Editing a minibinder against an Aquimarina RimI-like enzyme

The binder covered a patch of the target where a glycine-rich loop runs into a helix, with aromatic side chains and lysines from neighbouring helices close by. The target was the ribosomal protein S18 acetylase RimI-like enzyme from Aquimarina, or possibly one domain of it. All structures and outcomes described here are a model's predictions, and none was verified by experiment.

Target sequence: MRKEIIVEANVNDAEEITSLTKISKAFWGYDDEQIKKWEKDLTITKEYIIKNEVYKMTSDDIIKGYYSYIEKEGSVVELDNIFLHPSSIGKGYGSVLMNDFLKKIQESNFEKVRLYAEPKAEKFYIKFGFKTVGKIESSIPNRFLPVMELAIK

Starting binder, 79 residues: EEVDWEDFEDFFDMTVDPDNEEAKADAQELIRILKESGATLEQAQEIIMTFAAALKANGQNISLAEFRKQHPELFAKLR

Co-folded model of the target and the binder:
């Protein structure tokens, strides 16, 4: 029996969510110096949680992962963050988070999802029907992020 | 707890350089070995995460054979 629950994050989750984001980035191969340089970009503030849609996945009251999205103009939603604690790998939780997000968006009036993928994560998004439509330079010079989109309606 | 083997495949897709064919092949072989031996989720997590850490520490220049030689205890409990 699965015991994970996905619910809206609250402002008091900001520190735990930020910590999870940094842990995930460190695990995926970014060193401590790069993560320190990204401190502001990796910090999920209380203000961010109030302003945007943030959903946490908990198991035994511990946050195991989260996603967030931002409403954009033109019936577009941007998947801004999706992160999983590394200790949960092998449980299918990445798909659980993604499917929960997509279900919410499919029940909405949004017409398109857009995201800026880590290059090594592109294959993961393709499984859910996303297509690469371009690239954008990251904060690291000469490192490009795939721009990926999924049509909803 | 059931093991989602595709989840481990996705993990290696995200952590191994796409141009490193030897590491990619070794990651696939490790998953095959664990799956065929009936590893529990906990066993699979420990072995896979330890191999991934070894890959990272060695610039992805450690083979699965070398890893197994260095960690016989991790594999000794598999069937």
């Amino acid at each position: 029996m699965r015991k994970e629950i996905i619910v809206e994050a609250n402002v008091n989750d900001a520190e735990e969510i930020t910590s999870l984001t940094k842990i995930s980035k460190a695990f995926w191969g970014y060193d401590d110096e790069q993560i320190k340089k990204w401190e502001k970009d990796l910090t999920i503030t209380k203000e961010y949680i109030i302003k945007n849609e943030v959903y946490k996945m908990t198991s035994d009251d511990i946050i195991k992962g989260y996603y967030s999205y931002i409403e954009k103009e033109g019936s577009v939603v941007e998947l801004d963050n999706i992160f999983l604690h590394p200790s949960s790998i092998g449980k299918g939780y990445g798909s659980v988070l993604m499917n929960d997000f997509l279900k919410k968006i499919q029940e909405s009036n949004f017409e398109k999802v857009r995201l800026y993928a880590e290059p090594k994560a592109e294959k993961f998004y393709i499984k859910f029907g996303f297509k690469t439509v371009g690239k954008i330079e990251s904060s690291i010079p000469n490192r490009f992020l795939p721009v990926m989109e999924l049509a909803i309606k | 707890e059931e093991v989602d083997w595709e989840d481990f495949e996705d993990f290696f897709d995200m952590t191994v350089d796409p141009d490193n064919e030897e590491a990619k092949a070794d990651a696939q072989e490790l998953i095959r070995i664990l799956k065929e031996s009936g590893a529990t989720l906990e066993q699979a997590q420990e072995i896979i995460m330890t191999f991934a850490a070894a890959l990272k520490a060695n610039g992805q220049n450690i083979s699965l054979a070398e890893f197994r030689k260095q960690h016989p205890e991790l594999f000794a409990k598999l069937r």

The binder met this surface mainly through its first and third helices. Each design was made from, and compared with, the best one so far, called the current lead.

The first design changed glutamate 6 to arginine in the binder's first helix, removing a salt bridge with the target's Lys127. It came out level with the starting binder in the prediction and was set aside. Arg6 found no lasting partner, so the bridge seemed dispensable in this setting.

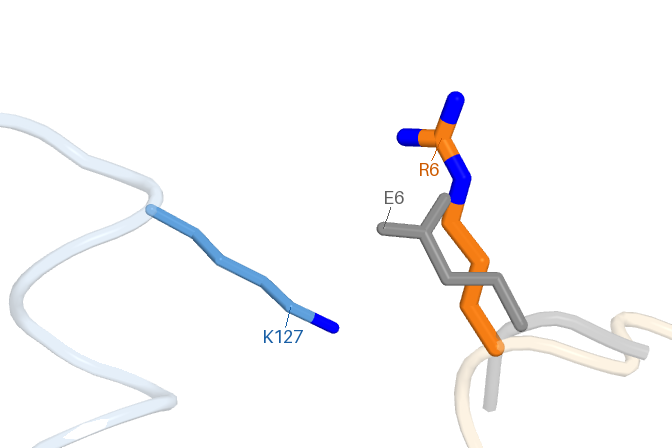
Glutamate 6 to arginine near Lys127, with the old side chain gray, the new one orange and target residues blue. These views use one predicted model apiece and draw its polar contacts as dashes; only those that persist from model to model count as bonds in the text.

In the third helix, the binder's Leu41 rested against the target's Gly90 and Lys91. Changing leucine 41 to valine made no real difference to the prediction, and leucine stayed. Valine reached the same residues, suggesting that a shorter hydrophobic side chain could cover this part of the loop about equally well.

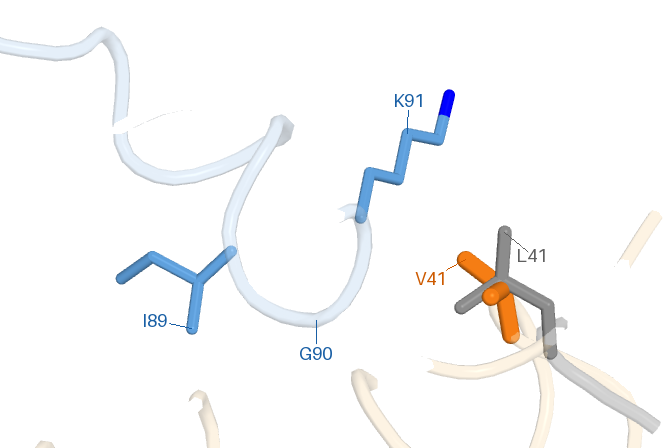
Leucine 41 to valine beside the target's Ile89, Gly90 and Lys91.

Next came aspartate 7 to glutamate. Asp7, in the first helix, hydrogen-bonded to the target's backbone at Gly90, Lys91 and Gly92. This design came out ahead in the prediction and became the current lead. Glu7 kept those bonds and extended them to Tyr93 and Gly94. Backbone NH groups at the start of a helix form a natural site for a negative charge, and the extra methylene probably let the carboxylate settle deeper among them.

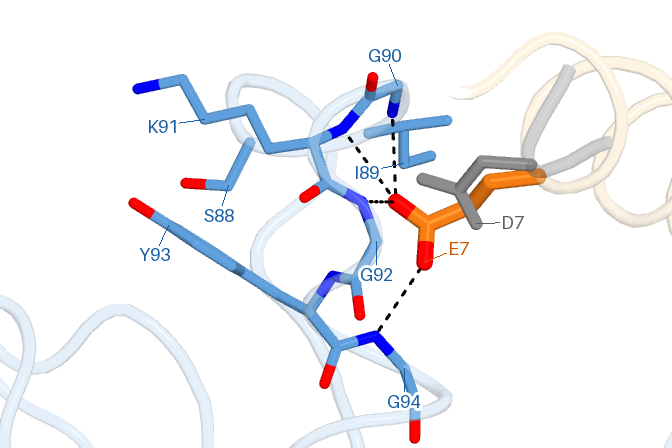
Aspartate 7 to glutamate along the target's Ser88 to Gly94.

The binder's Asp10 formed its own salt bridge with the target's Lys127. With aspartate 10 changed to proline, the design fell far behind in the prediction, and the model could no longer place the binder reliably. Proline removes the charge and also lacks the backbone NH that a helix needs, so either a lost bridge or a distorted first helix could have been responsible.

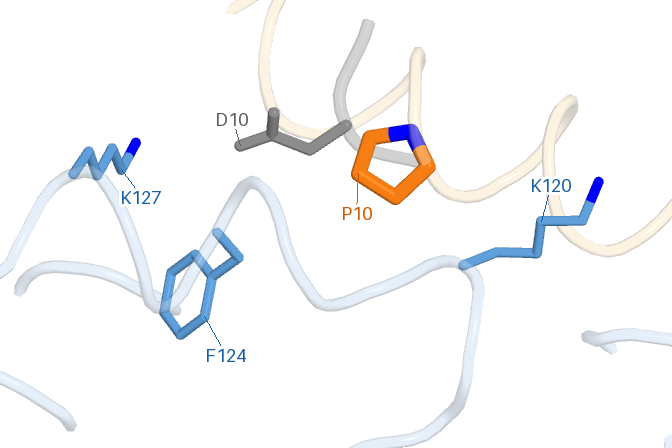
Aspartate 10 to proline near the target's Lys120, Phe124 and Lys127.

Changing methionine 49 to serine altered a third-helix residue that lay against the target's Phe27. The prediction put this design behind the current lead. Serine still touched Phe27, but a small polar side chain presumably offered the aromatic ring much less hydrophobic surface.

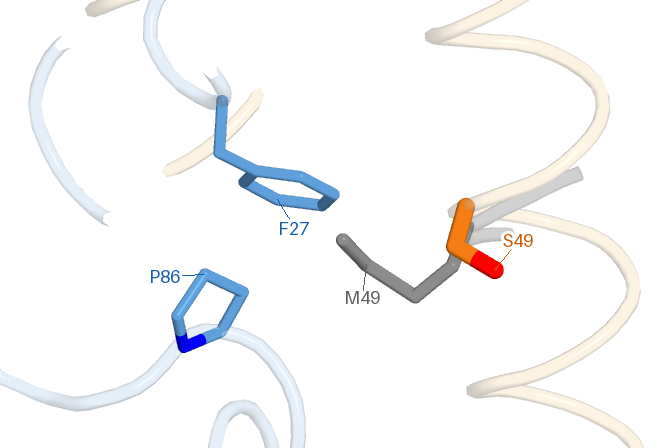
Methionine 49 to serine beside the target's Phe27 and Pro86.

Another design changed glutamate 7 to phenylalanine, replacing the carboxylate held by the target's backbone from Gly90 to Gly94. It came out far behind, with no dependable binding position predicted. A phenyl ring cannot stand in for those hydrogen bonds and was probably too bulky for the site.

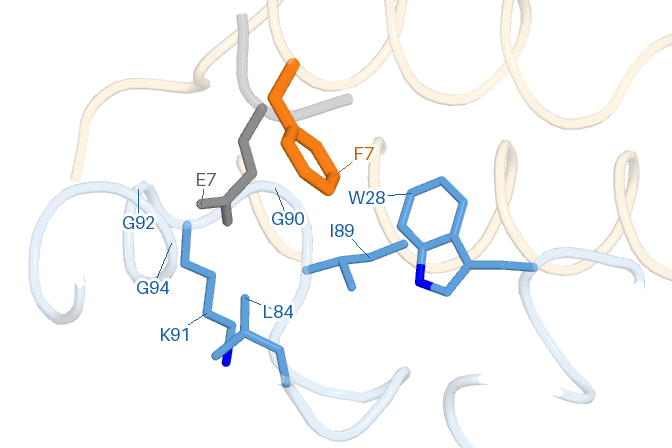
Glutamate 7 to phenylalanine among the target's Trp28, Leu84, Ile89 to Gly92 and Gly94.

The binder's neighbouring Phe8 lay over the target's Ile89 and Gly90. The edit of phenylalanine 8 to arginine left the design trailing by a wide margin in the prediction, and the binder's placement became uncertain. A flexible, charged side chain was likely a poor substitute for a flat ring on this nonpolar surface.

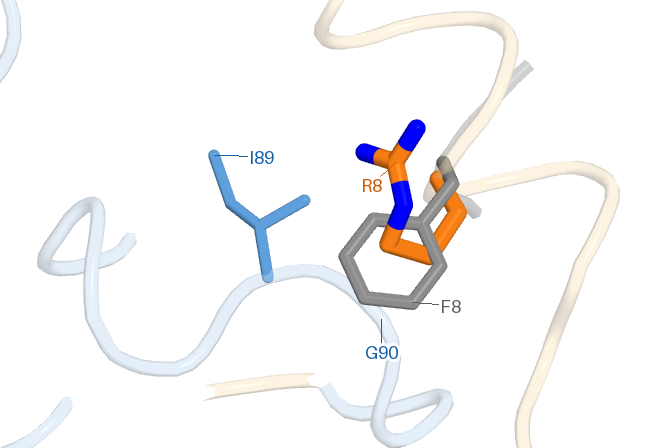
Phenylalanine 8 to arginine next to the target's Ile89 and Gly90.

Changing glutamate 7 to lysine reversed the charge facing the backbone of the target's loop. This design finished far behind in the prediction, without a convincing arrangement of the complex. Lysine donates hydrogen bonds where the target apparently needed an acceptor. Together with the aspartate and phenylalanine results, this pointed to a site that favored an acid with enough reach.

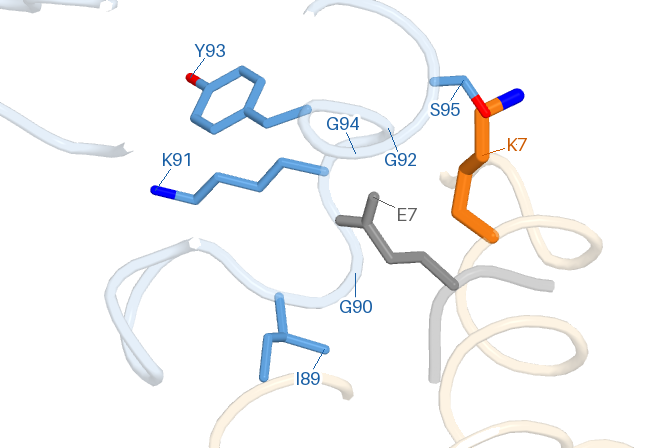
Glutamate 7 to lysine along the target's Ile89 to Ser95.

The edit of glutamate 6 to arginine was then made on the lead carrying Glu7, where Glu6 both leaned on and paired with the target's Lys127. This time the design came out behind in the prediction. Arg6 only grazed the lysine, as might be expected of like charges. Glu6 may have mattered more once it sat closer to its partner, a reminder that an edit's effect can depend on the rest of the design.

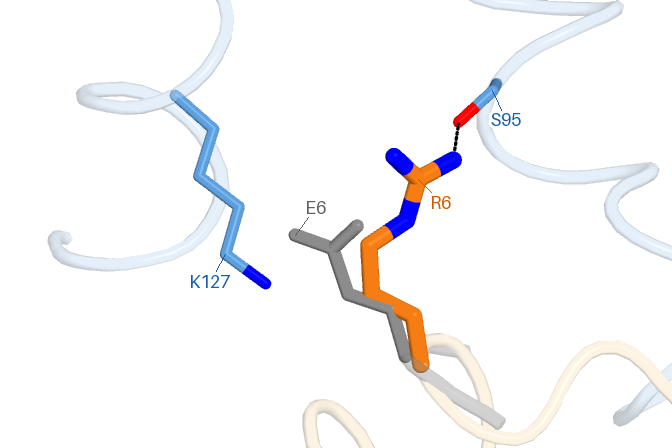
Glutamate 6 to arginine near the target's Ser95 and Lys127.

Further along the first helix, Met14 nestled against the target's Ala121 and Phe124. Changing methionine 14 to phenylalanine put the design behind the current lead in the prediction. The ring touched the target's Trp28, Tyr30, Glu118, Lys120 and Ala121, but not Phe124. The wider contact did not explain the result, though a rigid ring may have fitted less comfortably than flexible methionine.

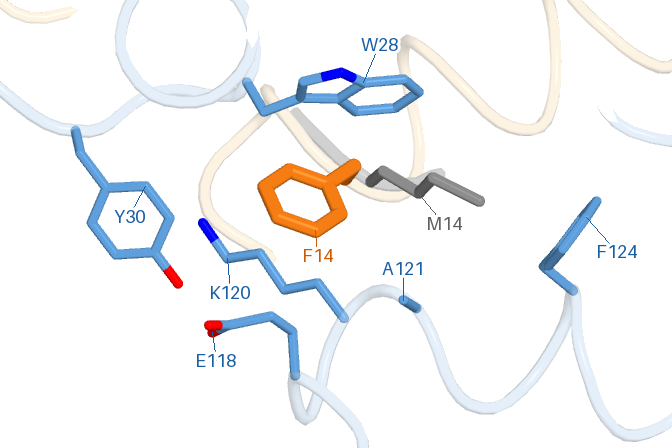
Methionine 14 to phenylalanine among the target's Trp28, Tyr30, Glu118, Lys120, Ala121 and Phe124.

One design combined aspartate 13 to tyrosine with lysine 56 to arginine. The binder's Asp13 had formed a salt bridge with the target's Lys123, while its Lys56 hydrogen-bonded to the backbone of Ala26. In the prediction, the pair came out far behind. Tyr13 merely brushed Lys120 and Lys123, and Arg56 lay against Phe27 without the backbone bond. Losing the salt bridge was a plausible cause, but neither edit was tested alone.

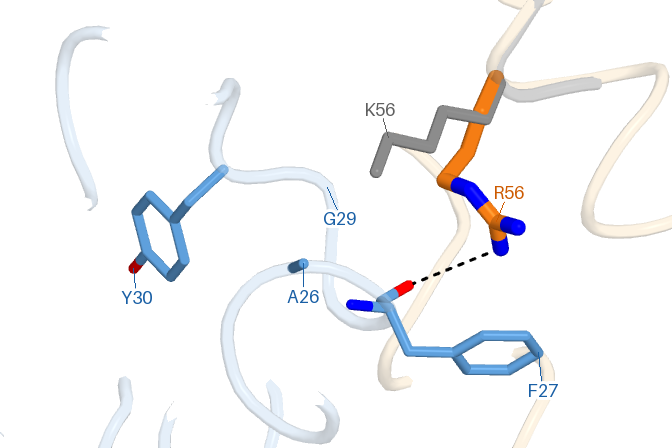
Lysine 56 to arginine near the target's Ala26, Phe27, Gly29 and Tyr30.

The binder's contact with the target's Phe27 was edited again, by changing methionine 49 to phenylalanine. The design moved ahead in the prediction and became the current lead, carrying Glu7 and Phe49. The new ring touched Ile89 as well as Phe27, although the binder's Lys56 lost its bond to Ala26. Since serine had fallen behind here, the position seemed to reward a large hydrophobic side chain that could span both target residues.

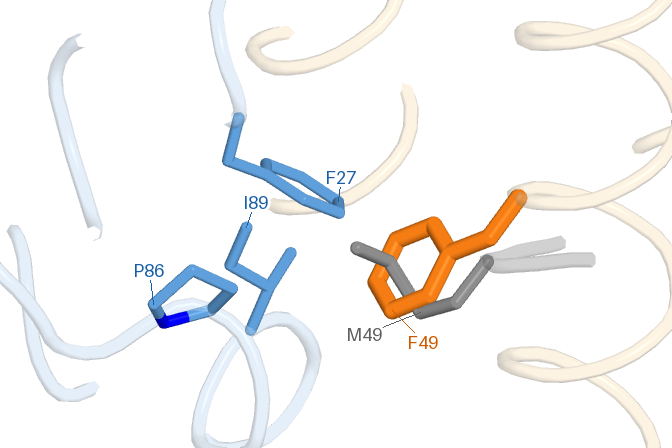
Methionine 49 to phenylalanine beside the target's Phe27, Pro86 and Ile89.

Threonine 15 to histidine was paired with lysine 56 to alanine. The binder's Thr15 touched the target's Trp28, and in this lead Lys56 hydrogen-bonded to the backbone of Gly29. The prediction placed the combination behind. His15 still met Trp28, while Ala56 made no persistent contact. The missing lysine bond or an awkward histidine could each have contributed.

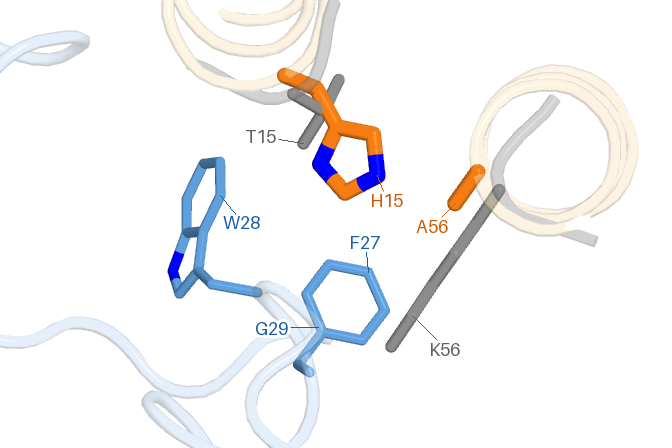
Threonine 15 to histidine and lysine 56 to alanine near the target's Phe27, Trp28 and Gly29.

In the third helix, Gln45 hydrogen-bonded to the target's backbone at Ser87 and Ile89. Changing glutamine 45 to histidine gave a design that came out behind in the prediction. His45 kept the Ile89 bond but only rested against Ser87, and the binder's Phe11 lost contact with Ile89. The stiffer ring perhaps could not reproduce the glutamine's bridging geometry.

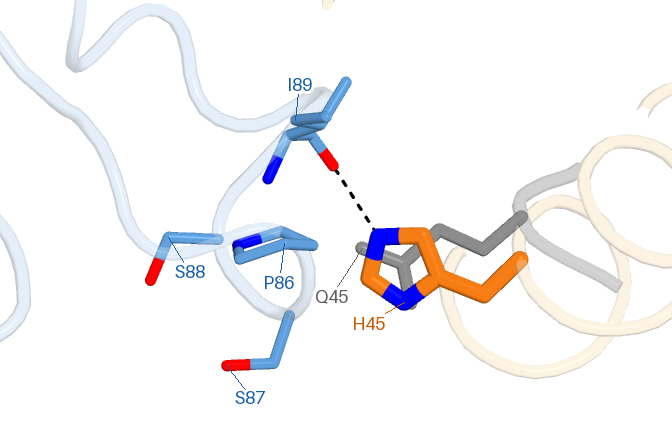
Glutamine 45 to histidine along the target's Pro86 to Ile89.

Another design joined leucine 41 to tryptophan with glutamine 45 to histidine. Leu41 had covered the target's Gly90 and Lys91, next to Gln45's backbone bonds with Ser87 and Ile89. Together the edits came out ahead in the prediction, and both joined the current lead. Trp41 kept the leucine's contacts and added a hydrogen bond to the Ile89 backbone, while His45 bonded to the Pro86 backbone and touched Ser87. Because histidine alone had fallen behind, tryptophan evidently helped in its presence, perhaps by taking over the Ile89 bond. Whether tryptophan would have helped without histidine remained unknown.

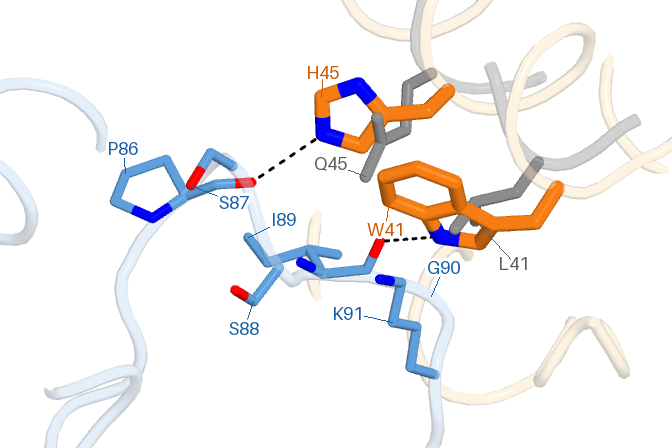
Leucine 41 to tryptophan and glutamine 45 to histidine along the target's Pro86 to Lys91.

Aspartate 4 to leucine changed the loop before the binder's first helix. Asp4 lay against the target's Gly90, Lys91 and Gly92 and made a backbone-to-backbone hydrogen bond with Gly90. The design dropped far behind in the prediction. Leu4 retained that bond but packed only against Lys91, and the binder's Glu7 lost its bonds to Tyr93 and Gly94. Aspartate often caps the start of a helix, so it may have helped hold Glu7 in position.

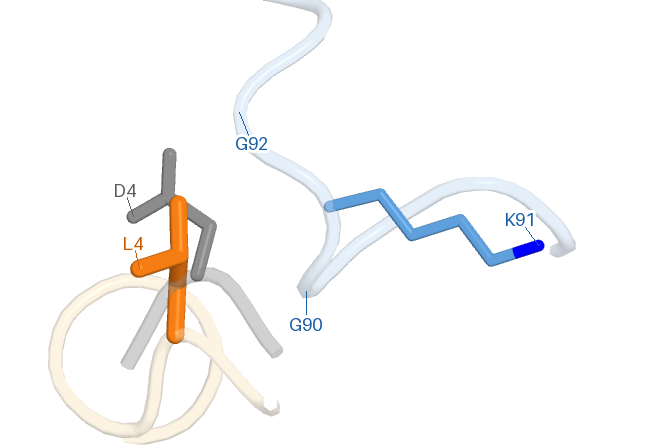
Aspartate 4 to leucine beside the target's Gly90, Lys91 and Gly92.

The best design overall carried aspartate 7 to glutamate, leucine 41 to tryptophan, glutamine 45 to histidine and methionine 49 to phenylalanine. It came out far ahead of the starting binder in the prediction, with a confidently modelled interface.

Final binder: EEVDWEEFEDFFDMTVDPDNEEAKADAQELIRILKESGATWEQAHEIIFTFAAALKANGQNISLAEFRKQHPELFAKLR

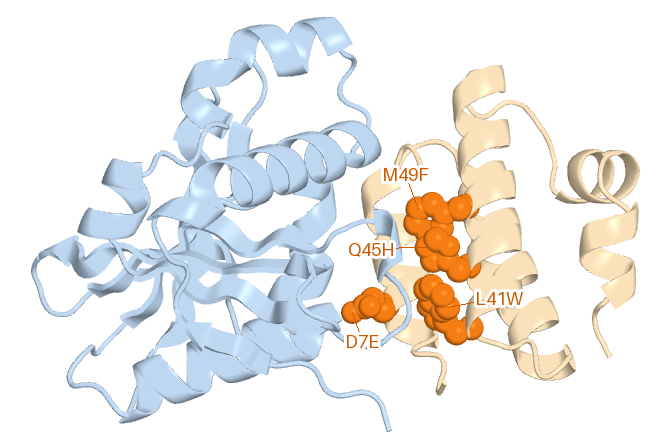
The whole final complex, with the target pale blue, the binder pale orange and side chains that differ from the start as orange spheres.

The predictions favored a binder anchored by glutamate at position 7, reaching the target's backbone from Gly90 to Gly94, with Asp4 retained nearby. They favored aromatic side chains at binder position 8, over the target's Ile89 and Gly90, and position 49, against Phe27 and Ile89. The binder's Trp41 and His45 were favored as a pair along the target's Pro86 to Lys91, and flexible Met14 was preferred to phenylalanine. Acids at binder positions 6, 10 and 13 complemented the target's Lys127 and Lys123, though their individual importance was less certain. The predictions argued against lysine or phenylalanine at position 7, arginine at 8, proline at 10, leucine at 4, serine at 49, and histidine at 45 without its tryptophan partner.